Biochemist: The target is the ribonuclease VapC, with this sequence: MVIIDTNIIIDHLRQRDKKDTDYMILARDSKSELAISVITLQELYSGSSTKKEEAEKLLLASIAPLKILPYTYEVSQFAGEIMRDSEKPIEFADAAIAATTIVYGGQLLTLDKKDFSHIKDLRIRE

The starting nanobody, numbered sequentially along its chain, is: EVQLVESGGGLVQPGGSLTLSCAASGFTFSNYNMAWYRQAPGKKRELVAGIIILGRTTYMDSVKGRFTISRDNAKNSVYLQMNSLRAEDTAVYYCATYYLDPDGEPVPDDQLWGQGTLVTVSS

Structural biologist: All the structures and binding effects here are computed predictions, and experiments might show something different.

Biochemist: The first step gives the binder tyrosine in place of Asn31 in CDR1 and asparagine in place of Ile52 in CDR2. What happens?

Structural biologist: Computed binding goes down sharply, so the starting design remains the parent sequence, the best so far and the basis for the next step. Asn31 rests against the target's Asp121 and Arg123, with a backbone hydrogen bond to the latter, while Ile52 only grazes target Glu74. The variant has no reliable predicted placement, and I can't separate the two replacements.

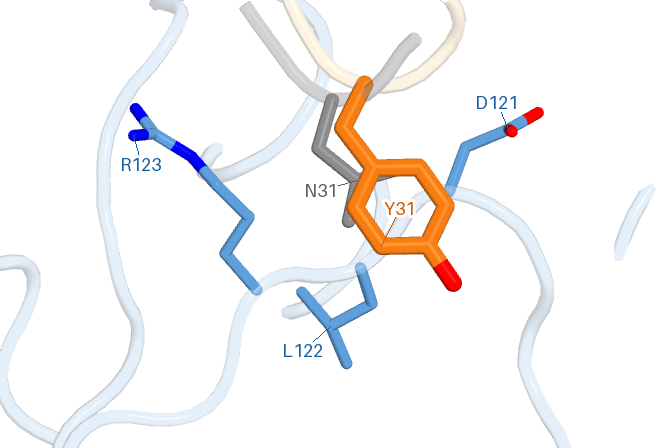
Tyrosine in place of Asn31 near target Asp121 and Arg123, with the old side chain gray, the new one orange and target residues blue. Each close-up shows one of several predicted models, with close polar atoms joined by dashes; some don't hold up in repeat predictions, and the text doesn't count them.

Biochemist: What about valine in place of Ile53, in CDR2?

Structural biologist: That comes out ahead in the prediction and becomes the parent sequence. Valine sits against the target's Ile102 and Asp121, just as isoleucine does, so the contacts don't explain the gain. Both are hydrophobic and beta-branched, and being one carbon smaller may let valine fit more comfortably.

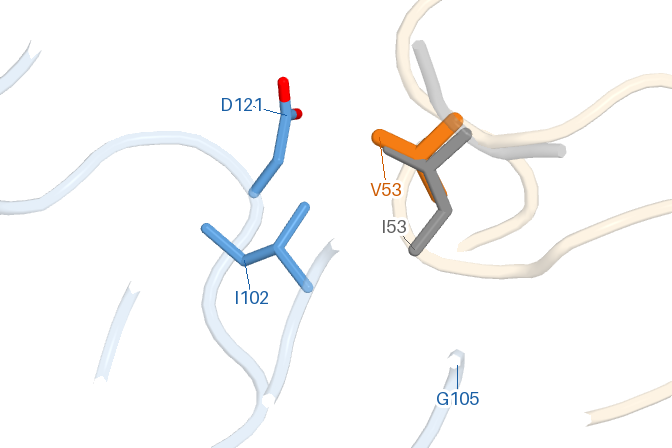
Valine in place of Ile53, with target Ile102, Gly105 and Asp121.

Biochemist: And glutamine in place of Tyr32 in CDR1, with leucine in place of Val53?

Structural biologist: The pair falls far behind in the prediction. Tyr32 both lies against target Arg123 and hydrogen-bonds to it. Glutamine can form hydrogen bonds but offers arginine no aromatic face, and leucine changes the size and branching next to target Ile102. Either could hurt, though there is no trustworthy bound structure to consult.

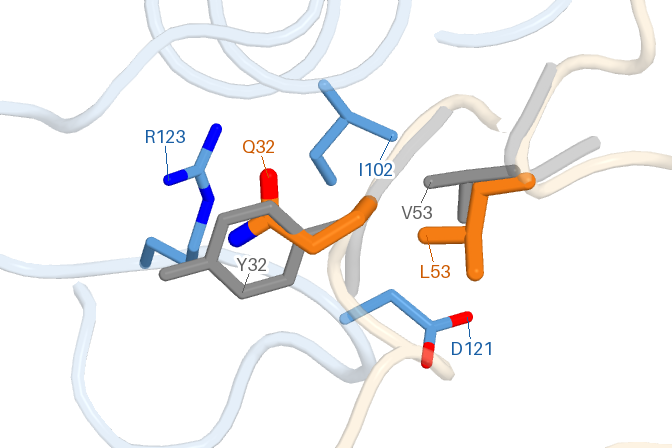
Glutamine in place of Tyr32 and leucine in place of Val53, overlaid on the parent's pose by target Ile102, Asp121 and Arg123.

Biochemist: How does lysine in place of Ile52 fare?

Structural biologist: Computed binding goes down, so isoleucine stays. Where isoleucine hardly reaches target Glu74, lysine forms a salt bridge with it. Meanwhile, target Ile102 loses its contact with the binder's Val53 and gains one with Leu54. My inference is that the salt bridge doesn't repay that rearrangement, or the cost of drawing charged groups out of water.

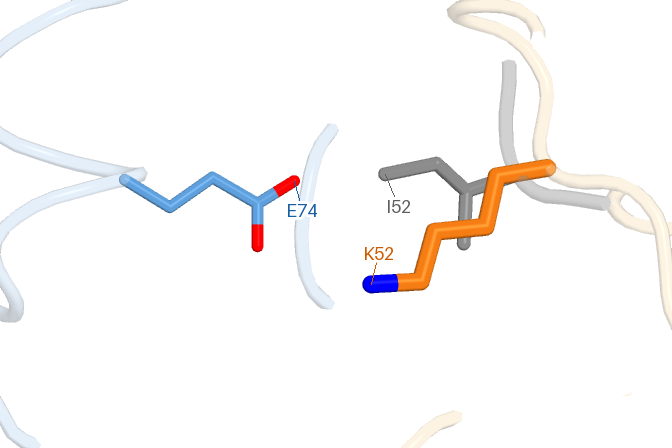
Lysine in place of Ile52, with target Glu74.

Biochemist: The next step combines threonine in place of Leu54 in CDR2 with tyrosine in place of Pro102 in CDR3. What is the result?

Structural biologist: A large drop in computed binding, with no dependable docking arrangement. In the parent sequence, Leu54 meets Phe78 on a target helix, and Pro102 lies against Lys67 and Leu69 on a target strand. Threonine offers less hydrophobic surface, while tyrosine adds bulk and removes proline's backbone restraint. Either might be responsible.

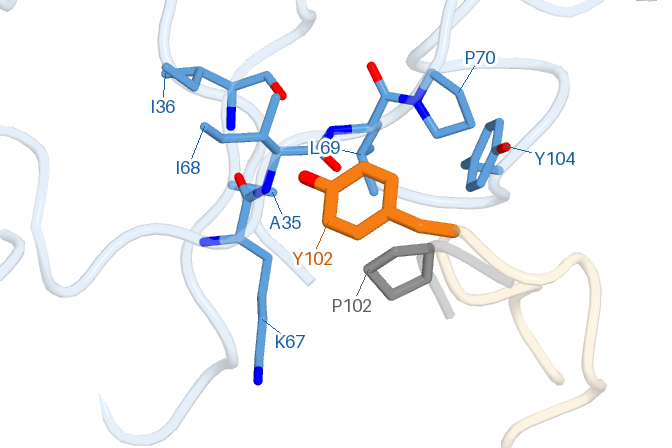
Tyrosine in place of Pro102, overlaid on the parent's pose near target Lys67, Leu69 and Tyr104.

Biochemist: Suppose tyrosine in place of Asn31 comes with tryptophan in place of Leu54?

Structural biologist: That comes out far behind in the prediction, and its position on the target is uncertain. Both replacements put large rings where smaller residues already touch the target, at Asp121 and Arg123 for the asparagine and at Phe78 for the leucine. Crowding is plausible at either site.

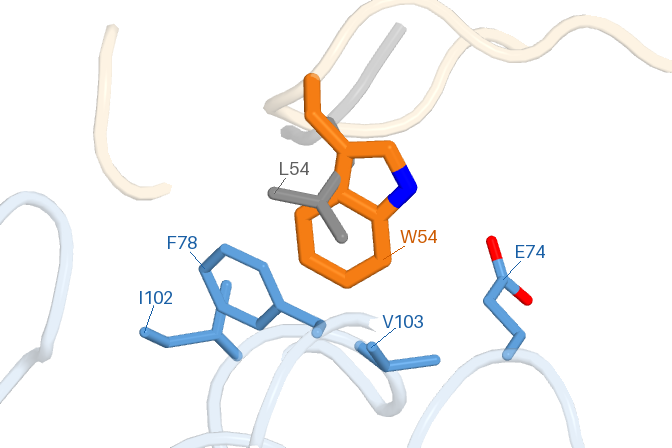
Tryptophan in place of Leu54, overlaid on the parent's pose near target Phe78 and Ile102.

Biochemist: What about glutamate in place of Asn31, plus leucine in place of Pro102?

Structural biologist: Computed binding goes down steeply, leaving no credible complex to inspect. Glutamate would bring a negative charge close to target Asp121. Leucine could keep a hydrophobic surface by target Lys67 and Leu69, but might loosen CDR3. This step can't distinguish those possibilities.

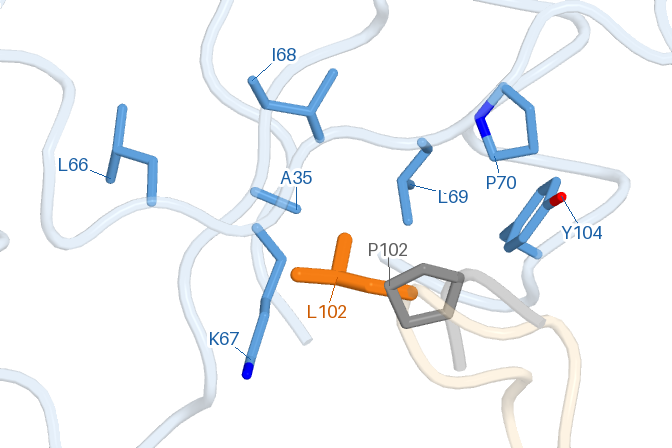
Leucine in place of Pro102, overlaid on the parent's pose near target Lys67, Leu69 and Pro70.

Biochemist: And tryptophan in place of Leu54, now with threonine in place of Tyr99 in CDR3?

Structural biologist: The prediction puts it far behind, without settling on a placement. Tyr99 lies against the target's Met1 and Gly105, which the much shorter threonine may struggle to reach. Tryptophan could also crowd target Phe78, but it never appears alone, so its share of the loss is unknown.

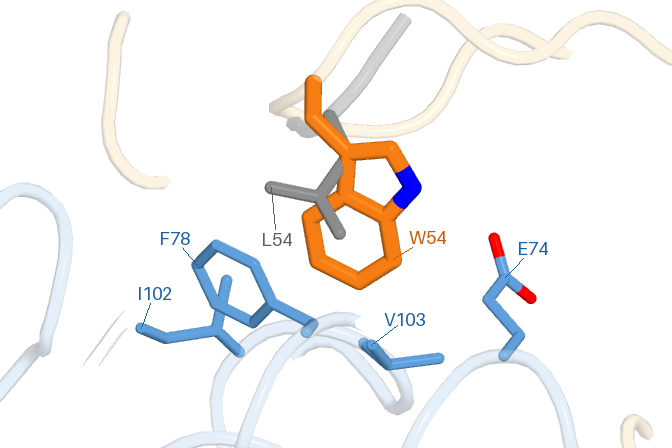
Tryptophan in place of Leu54, superimposed on the parent's pose beside target Glu74, Phe78 and Val103.

Biochemist: How about tryptophan in place of Tyr32 and isoleucine in place of Leu54?

Structural biologist: Computed binding again goes down a long way. The residue facing target Arg123 stays aromatic, and the one facing target Phe78 stays aliphatic, yet the new contacts can't be assigned reliably. I infer that exact shape or hydrogen-bond geometry matters at one or both positions.

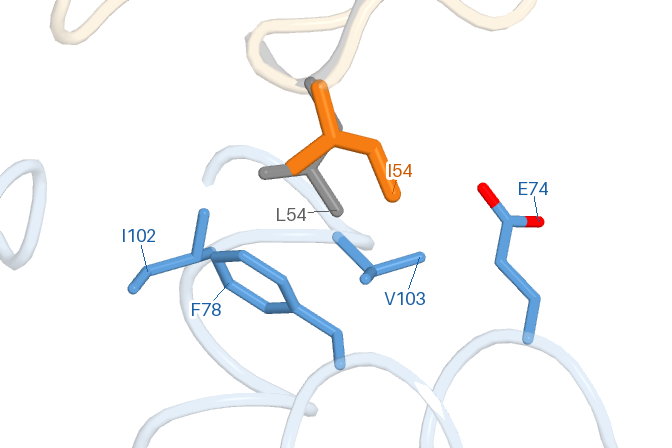
Isoleucine in place of Leu54, with target Glu74, Phe78 and Ile102.

Biochemist: What does serine in place of Asn31 do?

Structural biologist: It comes out far behind in the prediction, so asparagine stays. Here a single replacement is enough to leave the binding arrangement uncertain. Serine is polar but shorter, so in this parent sequence it may give CDR1 too little support against target Asp121 and Arg123.

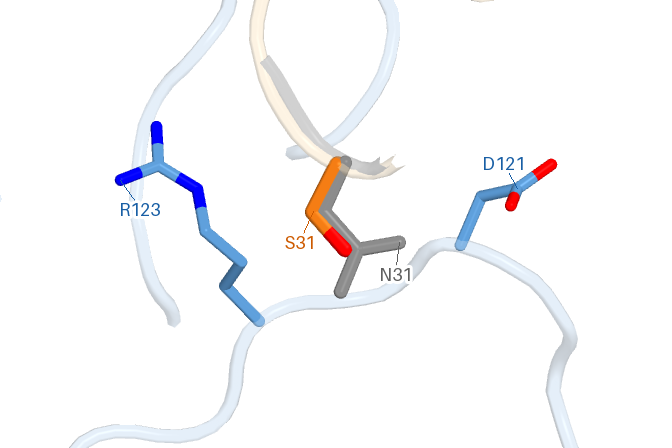
Serine in place of Asn31, overlaid on the parent's pose by target Asp121 and Arg123.

Biochemist: And histidine in place of Val53?

Structural biologist: Computed binding goes down heavily, and no convincing complex emerges. Histidine would put a larger, polar ring where valine nestles against target Ile102 and Asp121. Together with valine's advantage over isoleucine, that suggests a tight space suited to a small hydrophobic side chain.

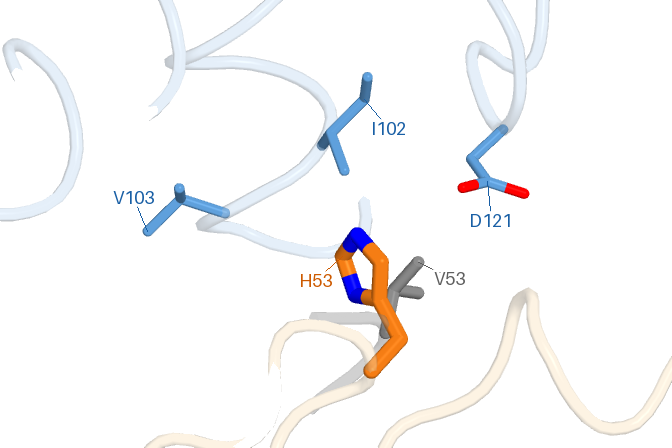
Histidine in place of Val53, with target Ile102, Val103 and Asp121.

Biochemist: This step has leucine in place of Ile52 and, in CDR3, isoleucine in place of Tyr98. How does it compare?

Structural biologist: It lands far behind in the prediction, with no secure placement. Ile52 only brushes target Glu74, and Tyr98 scarcely meets target Gly105, so the contacts don't account for such a loss. One or both may help hold the binding loops in shape.

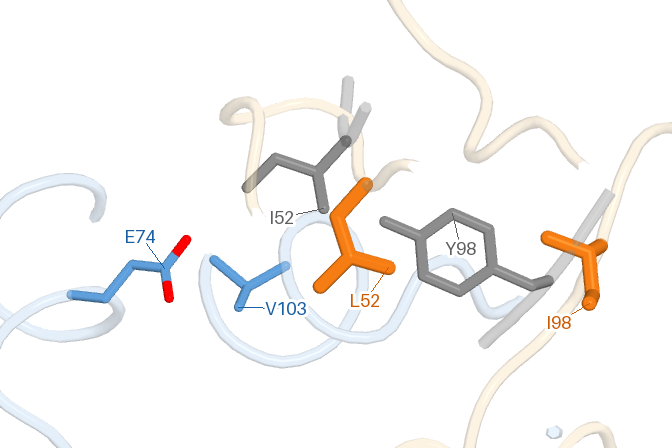
Leucine in place of Ile52 and isoleucine in place of Tyr98, with target Glu74 and Val103.

Biochemist: What follows from aspartate in place of Asn31 and asparagine in place of Tyr32?

Structural biologist: Computed binding goes far down, and the parent sequence still carries only the Val53 replacement. Both altered residues normally hold target Arg123. The variant's contacts are uncertain, but losing the aromatic ring, adding an acid beside target Asp121, or both could undermine that patch.

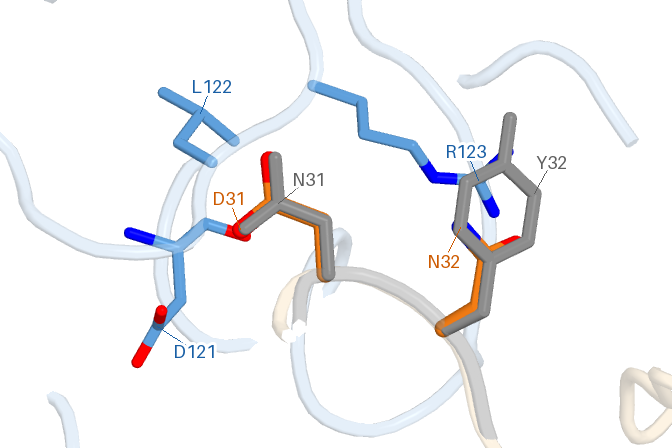
Aspartate in place of Asn31 and asparagine in place of Tyr32, overlaid on the parent's pose by target Asp121 and Arg123.

Biochemist: What about arginine in place of Ser30 together with serine in place of Asn31, both in CDR1?

Structural biologist: Computed binding goes up, and both enter the parent sequence. Ser30 only skims target Asp121, whereas Arg30 forms a salt bridge with it, despite the like charge of target Lys120 nearby. Ser31 keeps asparagine's contacts with Asp121 and Arg123, including the backbone hydrogen bond. Since Ser31 alone falls far behind, arginine appears to compensate, perhaps by anchoring the loop. Whether it would do as well beside Asn31 is unknown.

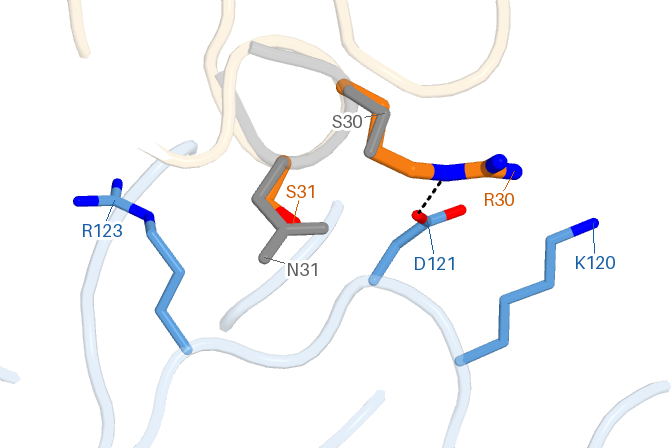
Arginine in place of Ser30 and serine in place of Asn31, with target Lys120, Asp121 and Arg123.

Biochemist: From there, how does aspartate in place of Ser31 fare?

Structural biologist: It comes out far behind in the prediction and isn't kept. Serine sits against both Asp121 and Arg123 of the target, so an acid there would face both signs of charge. Repulsion from Asp121 may outweigh attraction to Arg123, although the modelled complex is too uncertain to show that.

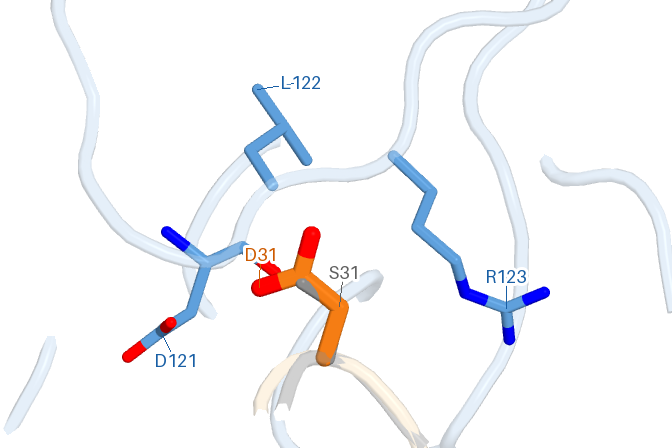
Aspartate in place of Ser31, overlaid on the parent's pose by target Asp121, Leu122 and Arg123.

Biochemist: And histidine in place of Asn33 in CDR1, with aspartate in place of Gln111 in CDR3?

Structural biologist: The pair comes out ahead in the prediction, and both carry forward. Asn33 makes only glancing contact with the target stretch from Ile102 to Gly105. His33 hydrogen-bonds to the backbone of Val103 and Gly105 and rests against that glycine, whose lack of a side chain may let the ring approach. The binder's Leu54 also gains contact with target Ile102. Neither residue at binder position 111 touches the target steadily, so histidine is the likelier contributor, but no step isolates it.

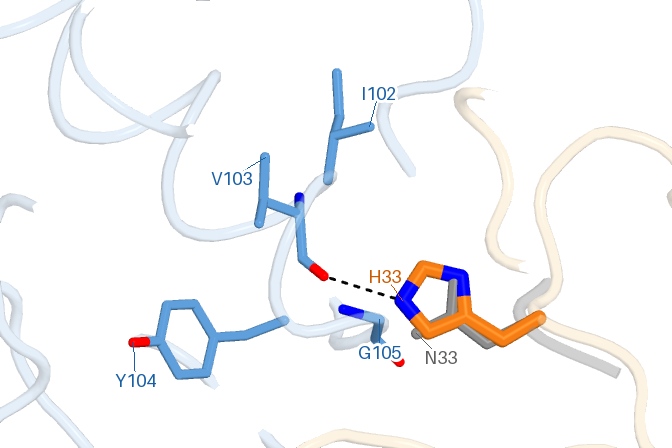
Histidine in place of Asn33, with target Ile102, Val103, Tyr104 and Gly105.

Biochemist: On this parent sequence, what does aspartate in place of Ser31 do?

Structural biologist: Computed binding goes down sharply again, so serine stays. Its contacts with target Asp121 and Arg123 disappear, and Asp31 finds no lasting partner. The binder's Leu54 also loses target Ile102, suggesting that the disturbance spreads beyond CDR1. That fits an acid being poorly tolerated beside Asp121.

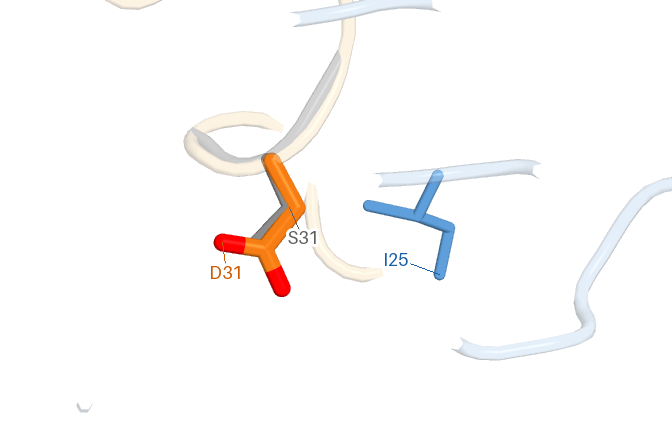
Aspartate in place of Ser31, with the previous binder overlaid on the new pose and target Ile25 drawn.

Biochemist: Which design ranks highest overall?

Structural biologist: The one carrying Arg30, Ser31, His33, Val53 and Asp111. It comes out far ahead of the start in the prediction, with a confidently modelled interface. Its sequence is: EVQLVESGGGLVQPGGSLTLSCAASGFTFRSYHMAWYRQAPGKKRELVAGIIVLGRTTYMDSVKGRFTISRDNAKNSVYLQMNSLRAEDTAVYYCATYYLDPDGEPVPDDDLWGQGTLVTVSS

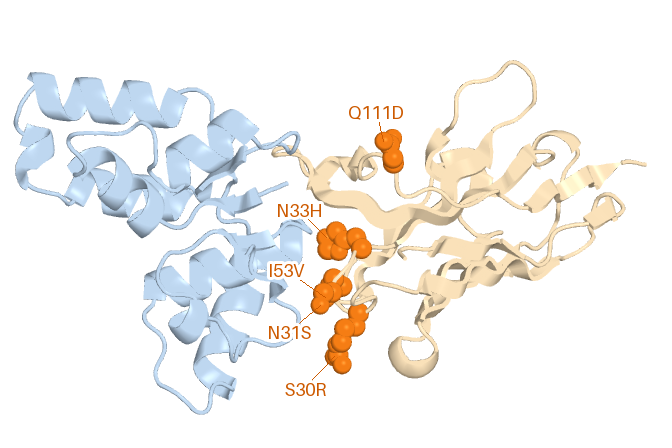
The whole final complex, with the target pale blue, the binder pale orange and side chains that differ from the start as orange spheres.

Biochemist: So what does this target want from a binder?

Structural biologist: In CDR1, the predictions favor arginine at 30 to pair with target Asp121, a small neutral polar residue at 31, and tyrosine at 32 against target Arg123. Serine at 31 is favored only alongside Arg30. Histidine at 33, seen together with Asp111, reaches the target backbone at Val103 and Gly105.

In CDR2, they favor compact hydrophobic side chains, with Val53 against target Ile102 and Leu54 against target Phe78 and Ile102. The binder's Arg56, never varied, forms a salt bridge with target Glu74.

In CDR3, the best design keeps Tyr99 against target Met1, Glu33 and Gly105, and Pro102 against target Lys67 and Leu69. Its Leu100, also never varied, lies on target Tyr104, and their backbones share a hydrogen bond.

The predictions most clearly disfavor aspartate at binder position 31, histidine at 53 and, less strongly, lysine at 52 despite its salt bridge. With less certainty, because the replacements come in pairs, they also argue against large rings at 31 or 54 and against disturbing Tyr32, Leu54, Tyr98, Tyr99 or Pro102.